# Fitting an antibody to a rose EF-hand protein

The starting design is an antibody Fv modelled against a largely helical surface of a putative serine/threonine-protein phosphatase with EF-hands from Rosa chinensis. All structures and outcomes here are computed predictions, not laboratory measurements.

Target, possibly a single domain: MGRKDQTKPQKPEIMQKGVPYTRQQIIDIFKGYDKNGDGKLSWDEVKAAFAKLGALLPDYRAWRGRRCADADKDGFISLETELNELVTYTLELKYTPRSN

Starting design: VH: QVQLLESGGKLVKPGGSLRLSCAASGFTYNNPLHIWIRQAPGKGLEWISYIDQSTGRAIYADSLMGRFTISRDNAKNSLYLQMNSLRTEDTAVYYCARPSGGGSGGGGSDDGLKHWGQGTLVTVSS VL: DIVMTQSPLSLPVTPGEPASISCRSSQSVGNIFGKNLLEWYLQKPGQSPQLLIYLASKRASGVPDRFSGSGSGTDFTLKISRVEAEDAGVYYCMQDLEFPFTFGGGTKVEIK

Folding the sequences together gives this model.
């Protein structure tokens, strides 16, 4: 990656322990919430993905992530064209996997 | 159409308590963001609180000094603000506000705070 | 906290003339994708605020095209190309990049 990352993390929500999710792990989590396989994520699916990632405020994170990524303004995130922006936003929040 | 209606504002003495309500109607989908904003007479707008519907967690402006509690009753589609230890500087019109909602099926989601109630006046005076 | 500073505080305007309102933030309100999380609201006398502009430059639904927003980073401008009587009120900018969300102090537009 040749670009500087300029996304600022949201301070009140970030809890970090251990090794953060990789980019590919975050991609896989979001893709796993496309329940009907139509290549789009609804608002509720993005909220559920952020909750799975450990967000303290999933609704806020979905709102911010959607505003970064939703080019067509219909409230869905296209996995083909908009996922990379959503994943980049999410990666900067530095969520960590839960241990058993 | 989404409509928001605040109520409960009245005159109270310093040190008193008051509970504000924001009733929402016209929902066609779940809207995740509910926000309280206030405006002192002749002054500007101040964000004061947010609640995350999915977790029930809340964030408050530091100026509230822990005296207010935001809550939600999903069965009544209502947002509440419990205000304790009221001070004269809490005198304001209190608004609830929210962005255009998204959800299953989508819809106008790129707006800022598209929906506002009419406001309810809280006066804190001896 | 991000401090939002508006100027002027008061702006008397003759109907049909242009108006320009400035908003400056103490920190950049742009995200890494170049989207500025900056909104403009109008509060008409006796009314609740109404959204005019979001993402610094996009008009909300139902807002006349005489309203336009521009700017990036820390410096933003709302322009009204030909002011009409119903445009009177107080204009606020707001950032929602981070909590606490913060508003500018307001610009009162008066029709002469």
């Amino acid at each position: 990656m040749g670009r500087k990352d300029q996304t600022k993390p949201q301070k009140p929500e970030i809890m970090q322990k251990g090794v953060p999710y990789t980019r590919q792990q975050i991609i896989d989590i979001f893709k796993g919430y496309d329940k009907n396989g139509d290549g789009k994520l609804s608002w509720d699916e993005v909220k559920a993905a952020f909750a799975k990632l450990g967000a303290l405020l999933p609704d806020y994170r979905a709102w911010r992530g959607r505003r970064c990524a939703d080019a067509d303004k219909d409230g869905f995130i296209s996995l083909e064209t908009e996922l990379n922006e959503l994943v980049t936003y999410t990666l900067e929040l530095k969520y960590t996997p839960r241990s058993n | 159409q989404v409509q928001l209606l605040e109520s409960g504002g009245k005159l109270v003495k310093p040190g008193g308590s008051l509970r504000l309500s924001c009733a929402a109607s016209g929902f066609t989908y779940n809207n995740p963001l509910h926000i309280w904003i206030r405006q002192a007479p002749g002054k500007g707008l101040e964000w004061i609180s947010y609640i995350d519907q999915s977790t029930g967690r809340a964030i408050y402006a530091d100026s509230l000094m822990g005296r207010f509690t935001i809550s939600r009753d999903n069965a009544k589609n209502s947002l509440y603000l419990q205000m304790n230890s009221l001070r004269t500087e809490d005198t304001a019109v209190y608004y609830c506000a929210r962005p255009s909602g998204g959800g299953s099926g989508g819809g106008g989601s790129d707006d800022g705070l598209k929906h506002w109630g009419q406001g309810t006046l809280v006066t804190v005076s001896s | 906290d991000i401090v939002m500073t508006q100027s002027p505080l008061s702006l008397p305007v003759t109907p049909g003339e242009p108006a320009s309102i400035s908003c400056r933030s103490s920190q950049s309100v742009g995200n890494i994708f170049g989207k500025n999380l900056l909104e403009w609201y109008l509060q008409k006398p006796g009314q609740s605020p109404q959204l005019l502009i979001y993402l610094a430059s996009k008009r909300a639904s139902g807002v006349p095209d005489r309203f336009s927003g521009s700017g990036s980073g820390t410096d933003f401008t709302l322009k009204i190309s030909r002011v009409e009587a119903e445009d009177a009120g107080v204009y606020y900018c707001m950032q929602d990049l981070e909590f606490p969300f913060t508003f500018g102090g307001g610009t009162k537009v008066e029709i002469k």

H: and L: mark the binder's heavy and light chains, each numbered sequentially; unprefixed residues belong to the target. CDR-H2 lies along Leu56 to Tyr60, while CDR-H1 meets Trp43, Tyr60 and Trp63. CDR-H3 reaches Arg66, and the light chain covers Arg64, Arg67 and Cys68. Each round mutates the template, the best design so far.

## Round 1

Problem. H:Arg57 packs on Leu56, H:Pro99 grazes Trp63, L:Ile32 grazes Thr88, and L:Gly30 has no steady partner. Is H:R57T/H:P99T/L:G30E/L:I32V predicted to bind less or more avidly than the template?

Solution. About equally. In a shifted pose, H:Thr57 hydrogen-bonds to Leu56's backbone, H:Thr99 packs on Trp63 and L:Val32 meets Glu92. L:Asp96 and L:Phe101 lose their packing on Trp63, perhaps cancelling the gains. The template stays.

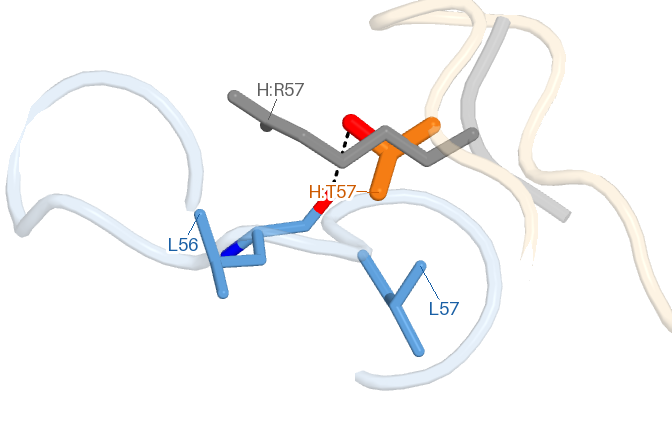
H:R57T beside Leu56 and Leu57, with the old side chain gray, the new one orange and target residues blue. Dashes in these pictures mark polar contacts in a single prediction; the text counts only contacts that most of the models share.

## Round 2

Problem. H:Pro32 rests on Trp43 and Asp59, and H:Asp110 brushes Arg66. Would H:P32Y/H:D110Y be expected to outcompete the template?

Solution. Plausibly not; they look evenly matched, so the template stands. H:Tyr110 hydrogen-bonds to Arg66 and Asp70 and packs on Arg66 and Arg67, but H:Tyr32 only skims Trp43. One loop may lose what the other gains.

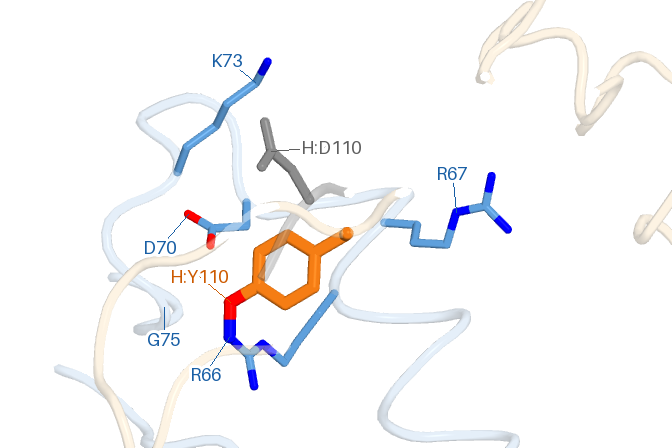
H:D110Y with Arg66, Arg67 and Asp70.

## Round 3

Problem. H:Tyr50 packs on Leu57 and Tyr60 and hydrogen-bonds to Tyr60's backbone. H:Asn30 grazes Lys47, L:Ile32 grazes Thr88, and H:Gly107 makes no lasting contact. Does H:N30I/H:Y50N/H:G107E/L:I32A affect predicted binding?

Solution. It seems to: binding weakens sharply, and no reliable pose emerges. Asparagine lacks the reach and broad ring of H:Tyr50, making that mutation a reasonable, though unproven, suspect. The variant is dropped.

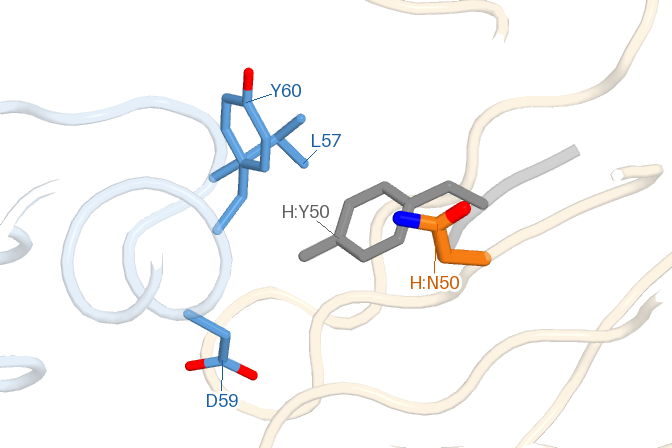
H:Y50N near Leu57, Asp59 and Tyr60.

## Round 4

Problem. H:Ser54 packs on Pro58 and hydrogen-bonds to Asp59, while L:Phe33 lies against Cys68, Glu85 and Thr88. H:Gly105 and L:Gln27 have no steady partners. Were the binder to carry H:S54L/H:G105F/L:Q27D/L:F33W, how would it fare in prediction?

Solution. Likely far worse than the template, which stays. The binder cannot be placed with confidence. Added bulk may crowd the interface or constrain CDR-H3, but there are no contacts to check this against.

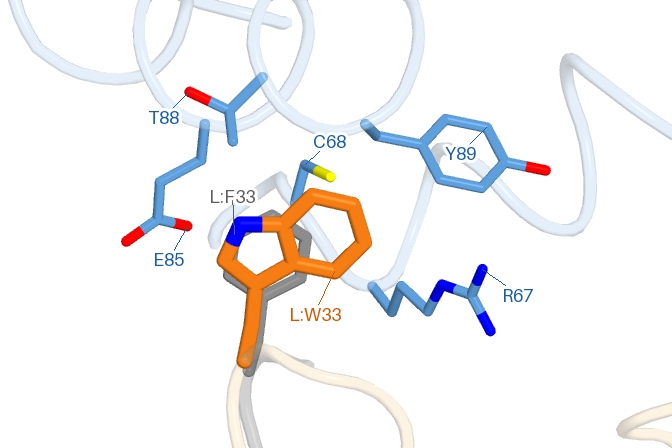
L:F33W near Cys68, Glu85 and Thr88.

## Round 5

Problem. H:Tyr50 holds Leu57 and Tyr60, and H:Thr55 packs on Pro58 and hydrogen-bonds to Leu56's backbone. Is H:Y50S/H:T55D predicted to bind less or more avidly?

Solution. Less avidly, so it is set aside. In a different pose, H:Ser50 scarcely reaches Leu57 and H:Asp55 sits near the like-charged Asp59. Lost ring packing and charge repulsion could each contribute.

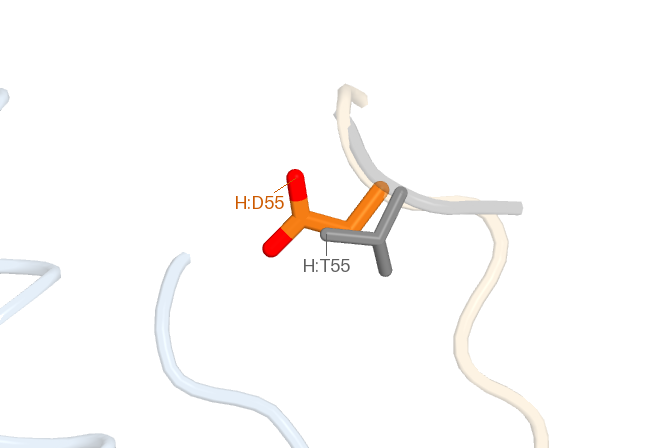
H:T55D, with the old binder laid onto the new pose and no target residue close enough to draw.

## Round 6

Problem. H:Asp52 packs on Leu57 and Asp59 and hydrogen-bonds to the backbone of Asp59 and Tyr60. H:Gln53's backbone bonds to Asp59, H:Asn30 brushes Lys47, and H:Gly106 brushes Asp74 and Gly75. Would H:N30Y/H:D52L/H:Q53N/H:G106Y outcompete the template in the model?

Solution. No, plausibly it would lose heavily, and it is discarded. No trustworthy pose forms. Leucine cannot reproduce the side-chain hydrogen bonds of H:Asp52, which may matter, although the other mutations could share the blame.

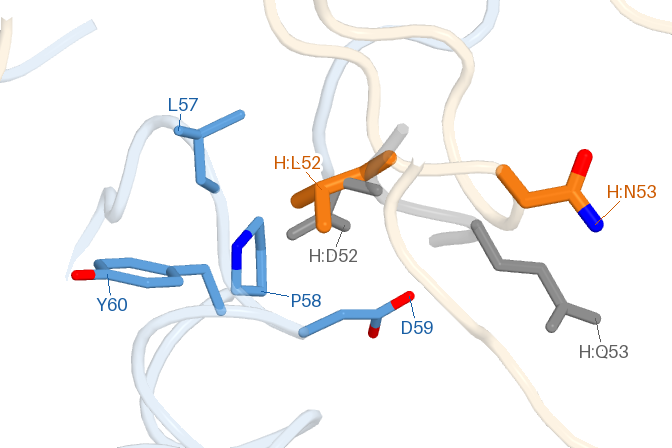
H:D52L/H:Q53N along Leu57, Pro58, Asp59 and Tyr60.

## Round 7

Problem. H:Ser54 engages Pro58 and Asp59, and L:Leu97's backbone hydrogen-bonds to Arg64. H:Gly103 skims Trp43 and Phe76, and L:Ile32 skims Thr88. Does H:S54H/H:G103I/L:I32H/L:L97D affect predicted binding?

Solution. It doesn't appear to, and the template remains. L:Asp97 adds a salt bridge to Arg64, and L:His32 hydrogen-bonds to Glu92. H:His54 reaches Ala51 but gives up serine's side-chain bond to Asp59, while H:Ile103 finds no steady partner. These changes may balance out.

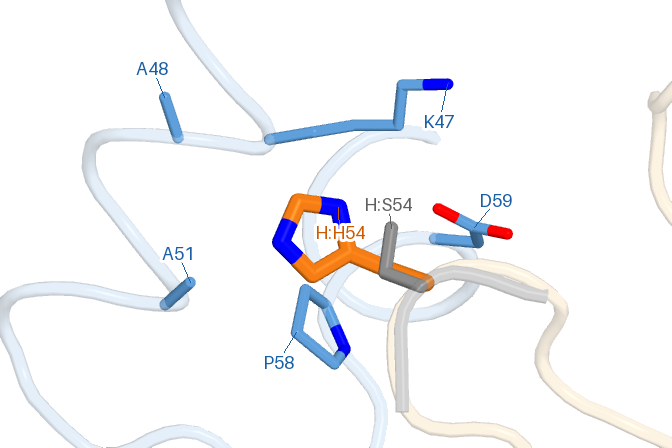
H:S54H near Ala51, Pro58 and Asp59.

## Round 8

Problem. H:Asp110 brushes Arg66, and L:Phe33 packs on Cys68, Glu85 and Thr88. With H:D110N/L:F33N, how would the binder fare in prediction?

Solution. Likely better, and it becomes the template. H:Asn110 packs on Arg67 and bonds to it through its own backbone. L:Asn33 still touches Cys68 and hydrogen-bonds to Glu85's backbone, while L:Ile32 settles onto Thr88. Small neutral amides appear to suit these polar surroundings, though neither mutation is tested alone.

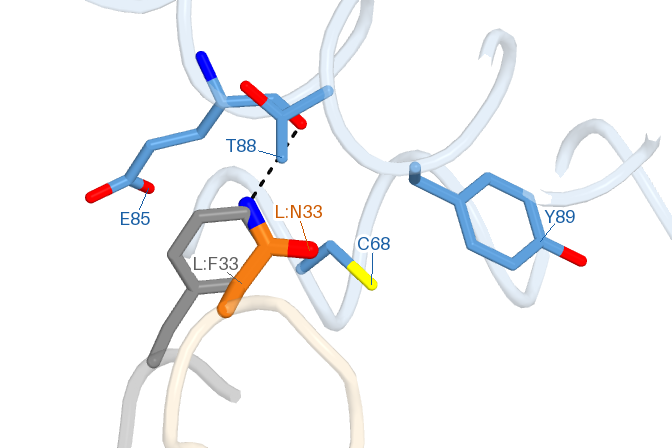
L:F33N with Cys68, Glu85 and Thr88.

## Round 9

Problem. H:Ser109's backbone now bonds to Trp63, and L:Phe99 packs on Tyr60. H:Asn30 grazes Trp43, Asp44 and Lys47, and H:Gly107 grazes Trp43 and Arg66. Is H:N30S/H:G107D/H:S109R/L:F99Y predicted to bind less or more avidly?

Solution. Much less avidly, with no dependable pose, so the template stays. An arginine facing the arginine-rich helix might be repelled, or losing glycine might strain CDR-H3; the cause is unresolved.

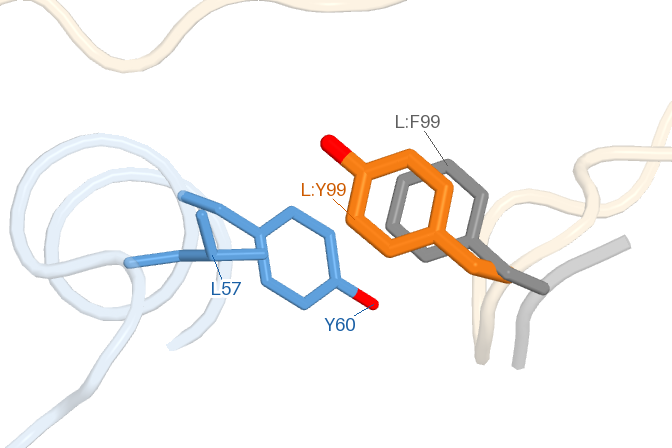
L:F99Y beside Leu57 and Tyr60.

## Round 10

Problem. H:Gln53 bonds to Asp59 through its backbone, and H:Ser104 lightly touches Phe76. Would H:Q53R/H:S104D be expected to outcompete the template?

Solution. No, plausibly it would lose, and it is not kept. H:Arg53 retains the backbone bond without forming a salt bridge to Asp59, and H:Asp104 has no steady contact. H:Asn110 loses its backbone bond to Arg67, suggesting that CDR-H3 is disturbed.

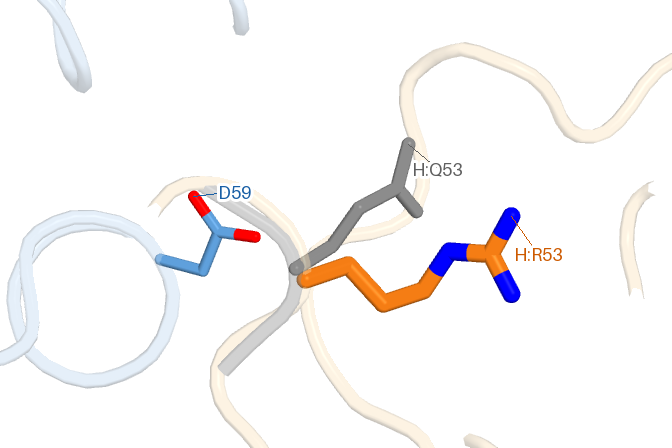
H:Q53R beside Asp59.

## Round 11

Problem. H:Gly102 brushes Arg66, and L:Ile32 packs on Thr88 and Glu92. L:Leu37 packs on Arg64, to which L:Leu97's backbone bonds. Does H:G102P/L:I32V/L:L37F/L:L97D affect predicted binding?

Solution. It seems to: binding improves, and this is the new template. H:Pro102 packs on Trp43, L:Phe37 spreads across Arg64, Arg67 and Cys68, and L:Val32 keeps its predecessor's partners. L:Asp97 adds a salt bridge to Arg64 and a backbone bond to Tyr60. Elsewhere, H:Tyr29 gains hydrogen bonds to Asp44 and Lys47.

Proline may steady the glycine-rich loop, and an aromatic face suits arginine side chains. L:I32V and L:L97D each appeared earlier in variants that only tied, so any benefit from them may depend on context.

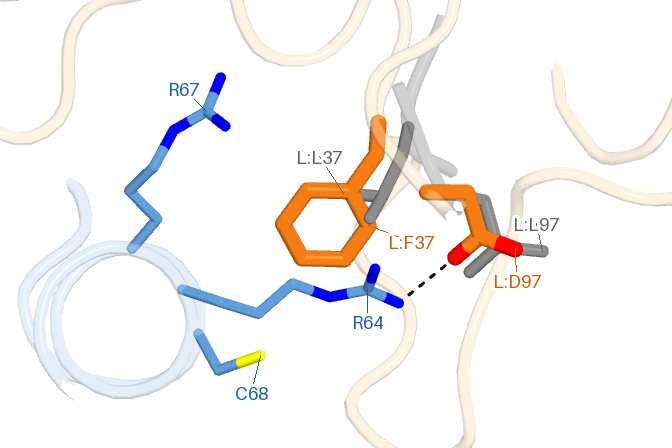
L:L97D/L:L37F with Arg64, Arg67 and Cys68.

## Round 12

Problem. H:Pro99 packs on Trp63, and L:Gly30 has no steady partner. Were the binder to carry H:P99T/L:G30L, how would the model rate it?

Solution. Likely on par with the template, which is retained. H:Thr99 also packs on Trp63, and L:Leu30 stays unengaged. H:Tyr29 loses its bonds to Asp44 and Lys47, and H:Leu33 leaves Trp43, so those contacts may be dispensable.

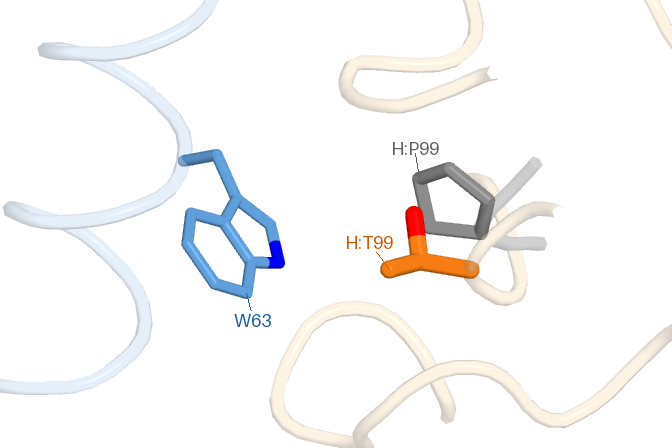
H:P99T beside Trp63.

## Round 13

Problem. H:Asp52 bonds to the backbone of Asp59 and Tyr60 while sitting near Asp59's negative charge. H:Ile59 packs on Thr7 and Pro9. Is H:D52R/H:I59Q predicted to bind less or more avidly?

Solution. Far less avidly; no credible pose emerges, and the variant is dropped. As with leucine in round 6, the likely lesson is that this spot needs a short hydrogen-bond acceptor, whatever the nearby charge suggests. H:I59Q may also contribute.

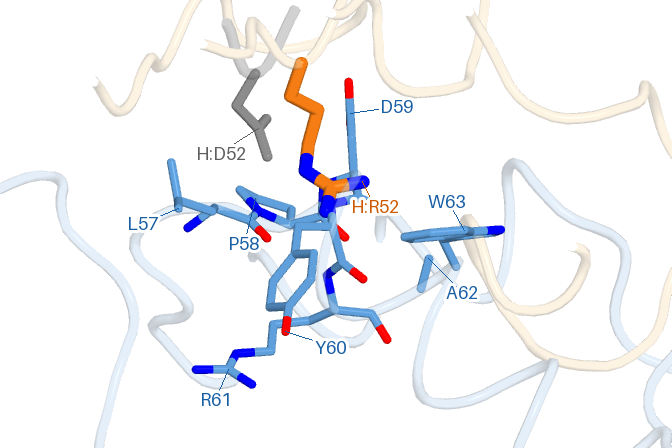
H:D52R near Asp59, Tyr60 and Trp63, with the variant laid onto the earlier design's pose.

## Round 14

Problem. H:Tyr29 packs on Trp43 and Asp44 and hydrogen-bonds to them and Lys47. H:Arg57 rests on Leu56, and H:Gly108 pairs backbones with Gly75. L:Asp96 packs on Trp63 and forms a salt bridge with Arg67. Would H:Y29T/H:R57Q/H:G108N/L:D96F be expected to outcompete the template?

Solution. No, plausibly it would lose, so the template holds. The pose shifts, H:Thr29 disengages, and H:Gln57 and H:Asn108 make only glancing contact. L:Phe96 keeps Trp63 but cannot pair with Arg67's charge. The cost is probably spread over several losses.

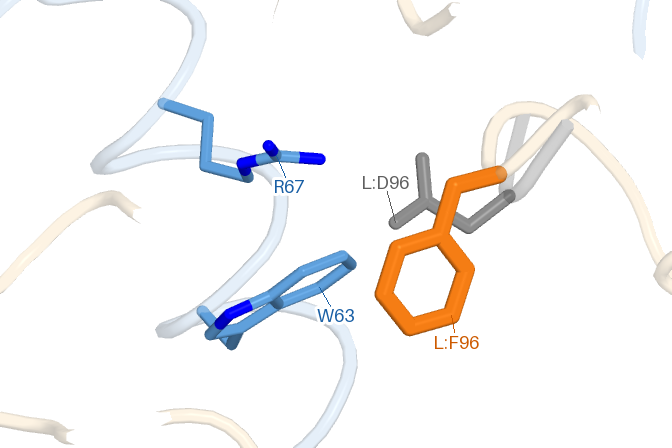
L:D96F with Trp63 and Arg67.

## Round 15

Problem. H:Tyr29 engages Trp43, Asp44 and Lys47, and H:Arg57 rests on Leu56. H:Ser109's backbone bonds to Arg66, and H:Asp111's to Trp63 and Arg67. Does H:Y29S/H:R57T/H:S109G/H:D111G affect predicted binding?

Solution. It seems to: binding weakens, and the variant is set aside. In a shifted pose, H:Thr57 packs on Leu57, H:Ser29 loses touch, and the new glycines merely skim the helix. Losing the tyrosine ring and loosening CDR-H3 are both plausible causes.

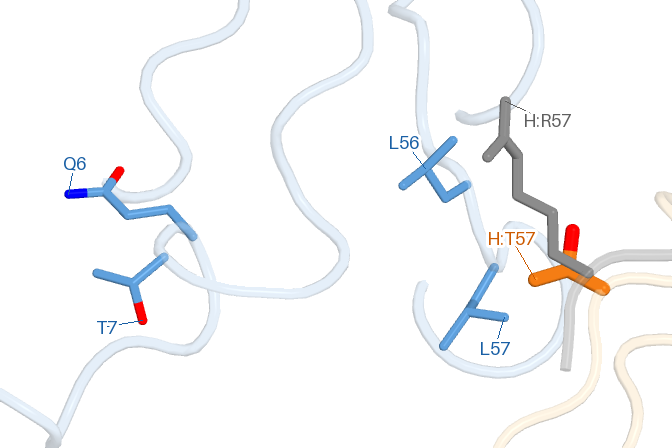
H:R57T near Leu56 and Leu57.

## Round 16

Problem. H:Gln53's backbone bonds to Asp59, and H:Gly106 pairs backbones with Trp43. With H:Q53S/H:G106A, how would the binder fare in prediction?

Solution. Likely on par, leaving the template unchanged. H:Ser53 adds a side-chain hydrogen bond to Asp59 while H:Ala106 lets go of Trp43, possibly an even trade. H:Pro32 replaces H:Leu33 against Trp43.

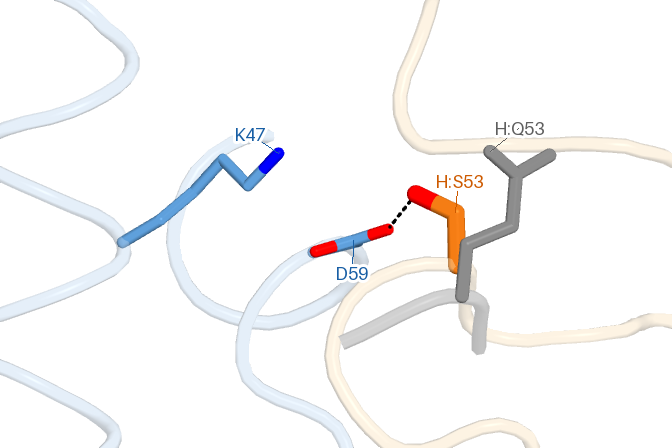
H:Q53S with Lys47 and Asp59.

## Round 17

Problem. H:Gln53's backbone bonds to Asp59, and H:Gly108's to Gly75. H:Asn110 hydrogen-bonds to Arg67 and Asp70's backbone, while L:Phe37 covers Arg64, Arg67 and Cys68. Is H:Q53A/H:G108F/H:N110I/L:F37L predicted to bind less or more avidly?

Solution. Less avidly, so the template stays. H:Ala53 keeps its backbone bond, and H:Phe108 packs extensively around Trp43, Val46 and Arg66. However, H:Ile110 only packs on Arg66, L:Leu37 misses Cys68, and H:Asp111 loses its bond to Trp63. Those losses apparently outweigh the new packing.

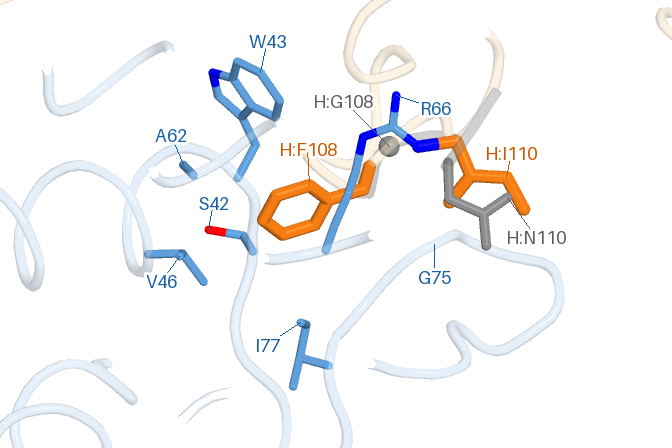
H:G108F/H:N110I among Trp43, Val46, Arg66 and Gly75.

## The final design and what the target wants

The overall best is the round 11 design, carrying H:G102P/H:D110N/L:I32V/L:F33N/L:L37F/L:L97D. It is predicted to bind far better than the start, with moderate confidence in the interface.

Final design: VH: QVQLLESGGKLVKPGGSLRLSCAASGFTYNNPLHIWIRQAPGKGLEWISYIDQSTGRAIYADSLMGRFTISRDNAKNSLYLQMNSLRTEDTAVYYCARPSGPGSGGGGSNDGLKHWGQGTLVTVSS VL: DIVMTQSPLSLPVTPGEPASISCRSSQSVGNVNGKNFLEWYLQKPGQSPQLLIYLASKRASGVPDRFSGSGSGTDFTLKISRVEAEDAGVYYCMQDDEFPFTFGGGTKVEIK

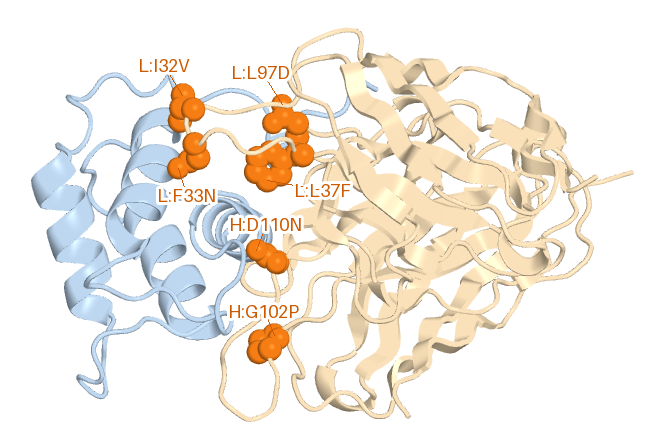
The whole final complex, with the target pale blue, the binder pale orange and side chains that differ from the start as orange spheres.

Since mutations always come in groups, individual preferences are inferences. Along Leu56 to Tyr60, the predictions favor aromatic H:Tyr50 and the short hydrogen-bonding side chains of H:Asp52, H:Ser54 and H:Thr55. Around Trp43, Tyr60 and Trp63, they favor packing by H:Tyr29, H:Leu33, H:Pro102, L:Phe99 and L:Phe101.

At Arg64 and Arg67, they favor the acids L:Glu39, L:Asp96 and L:Asp97 alongside the ring of L:Phe37. Small neutral amides suit H:Asn110 near Asp70 and L:Asn33 near Glu85.

They disfavor variants that shrink H:Tyr29 or H:Tyr50, enlarge H:Asp52, add an acid beside Asp59, or disrupt CDR-H3's backbone hydrogen bonds to the arginine-rich helix.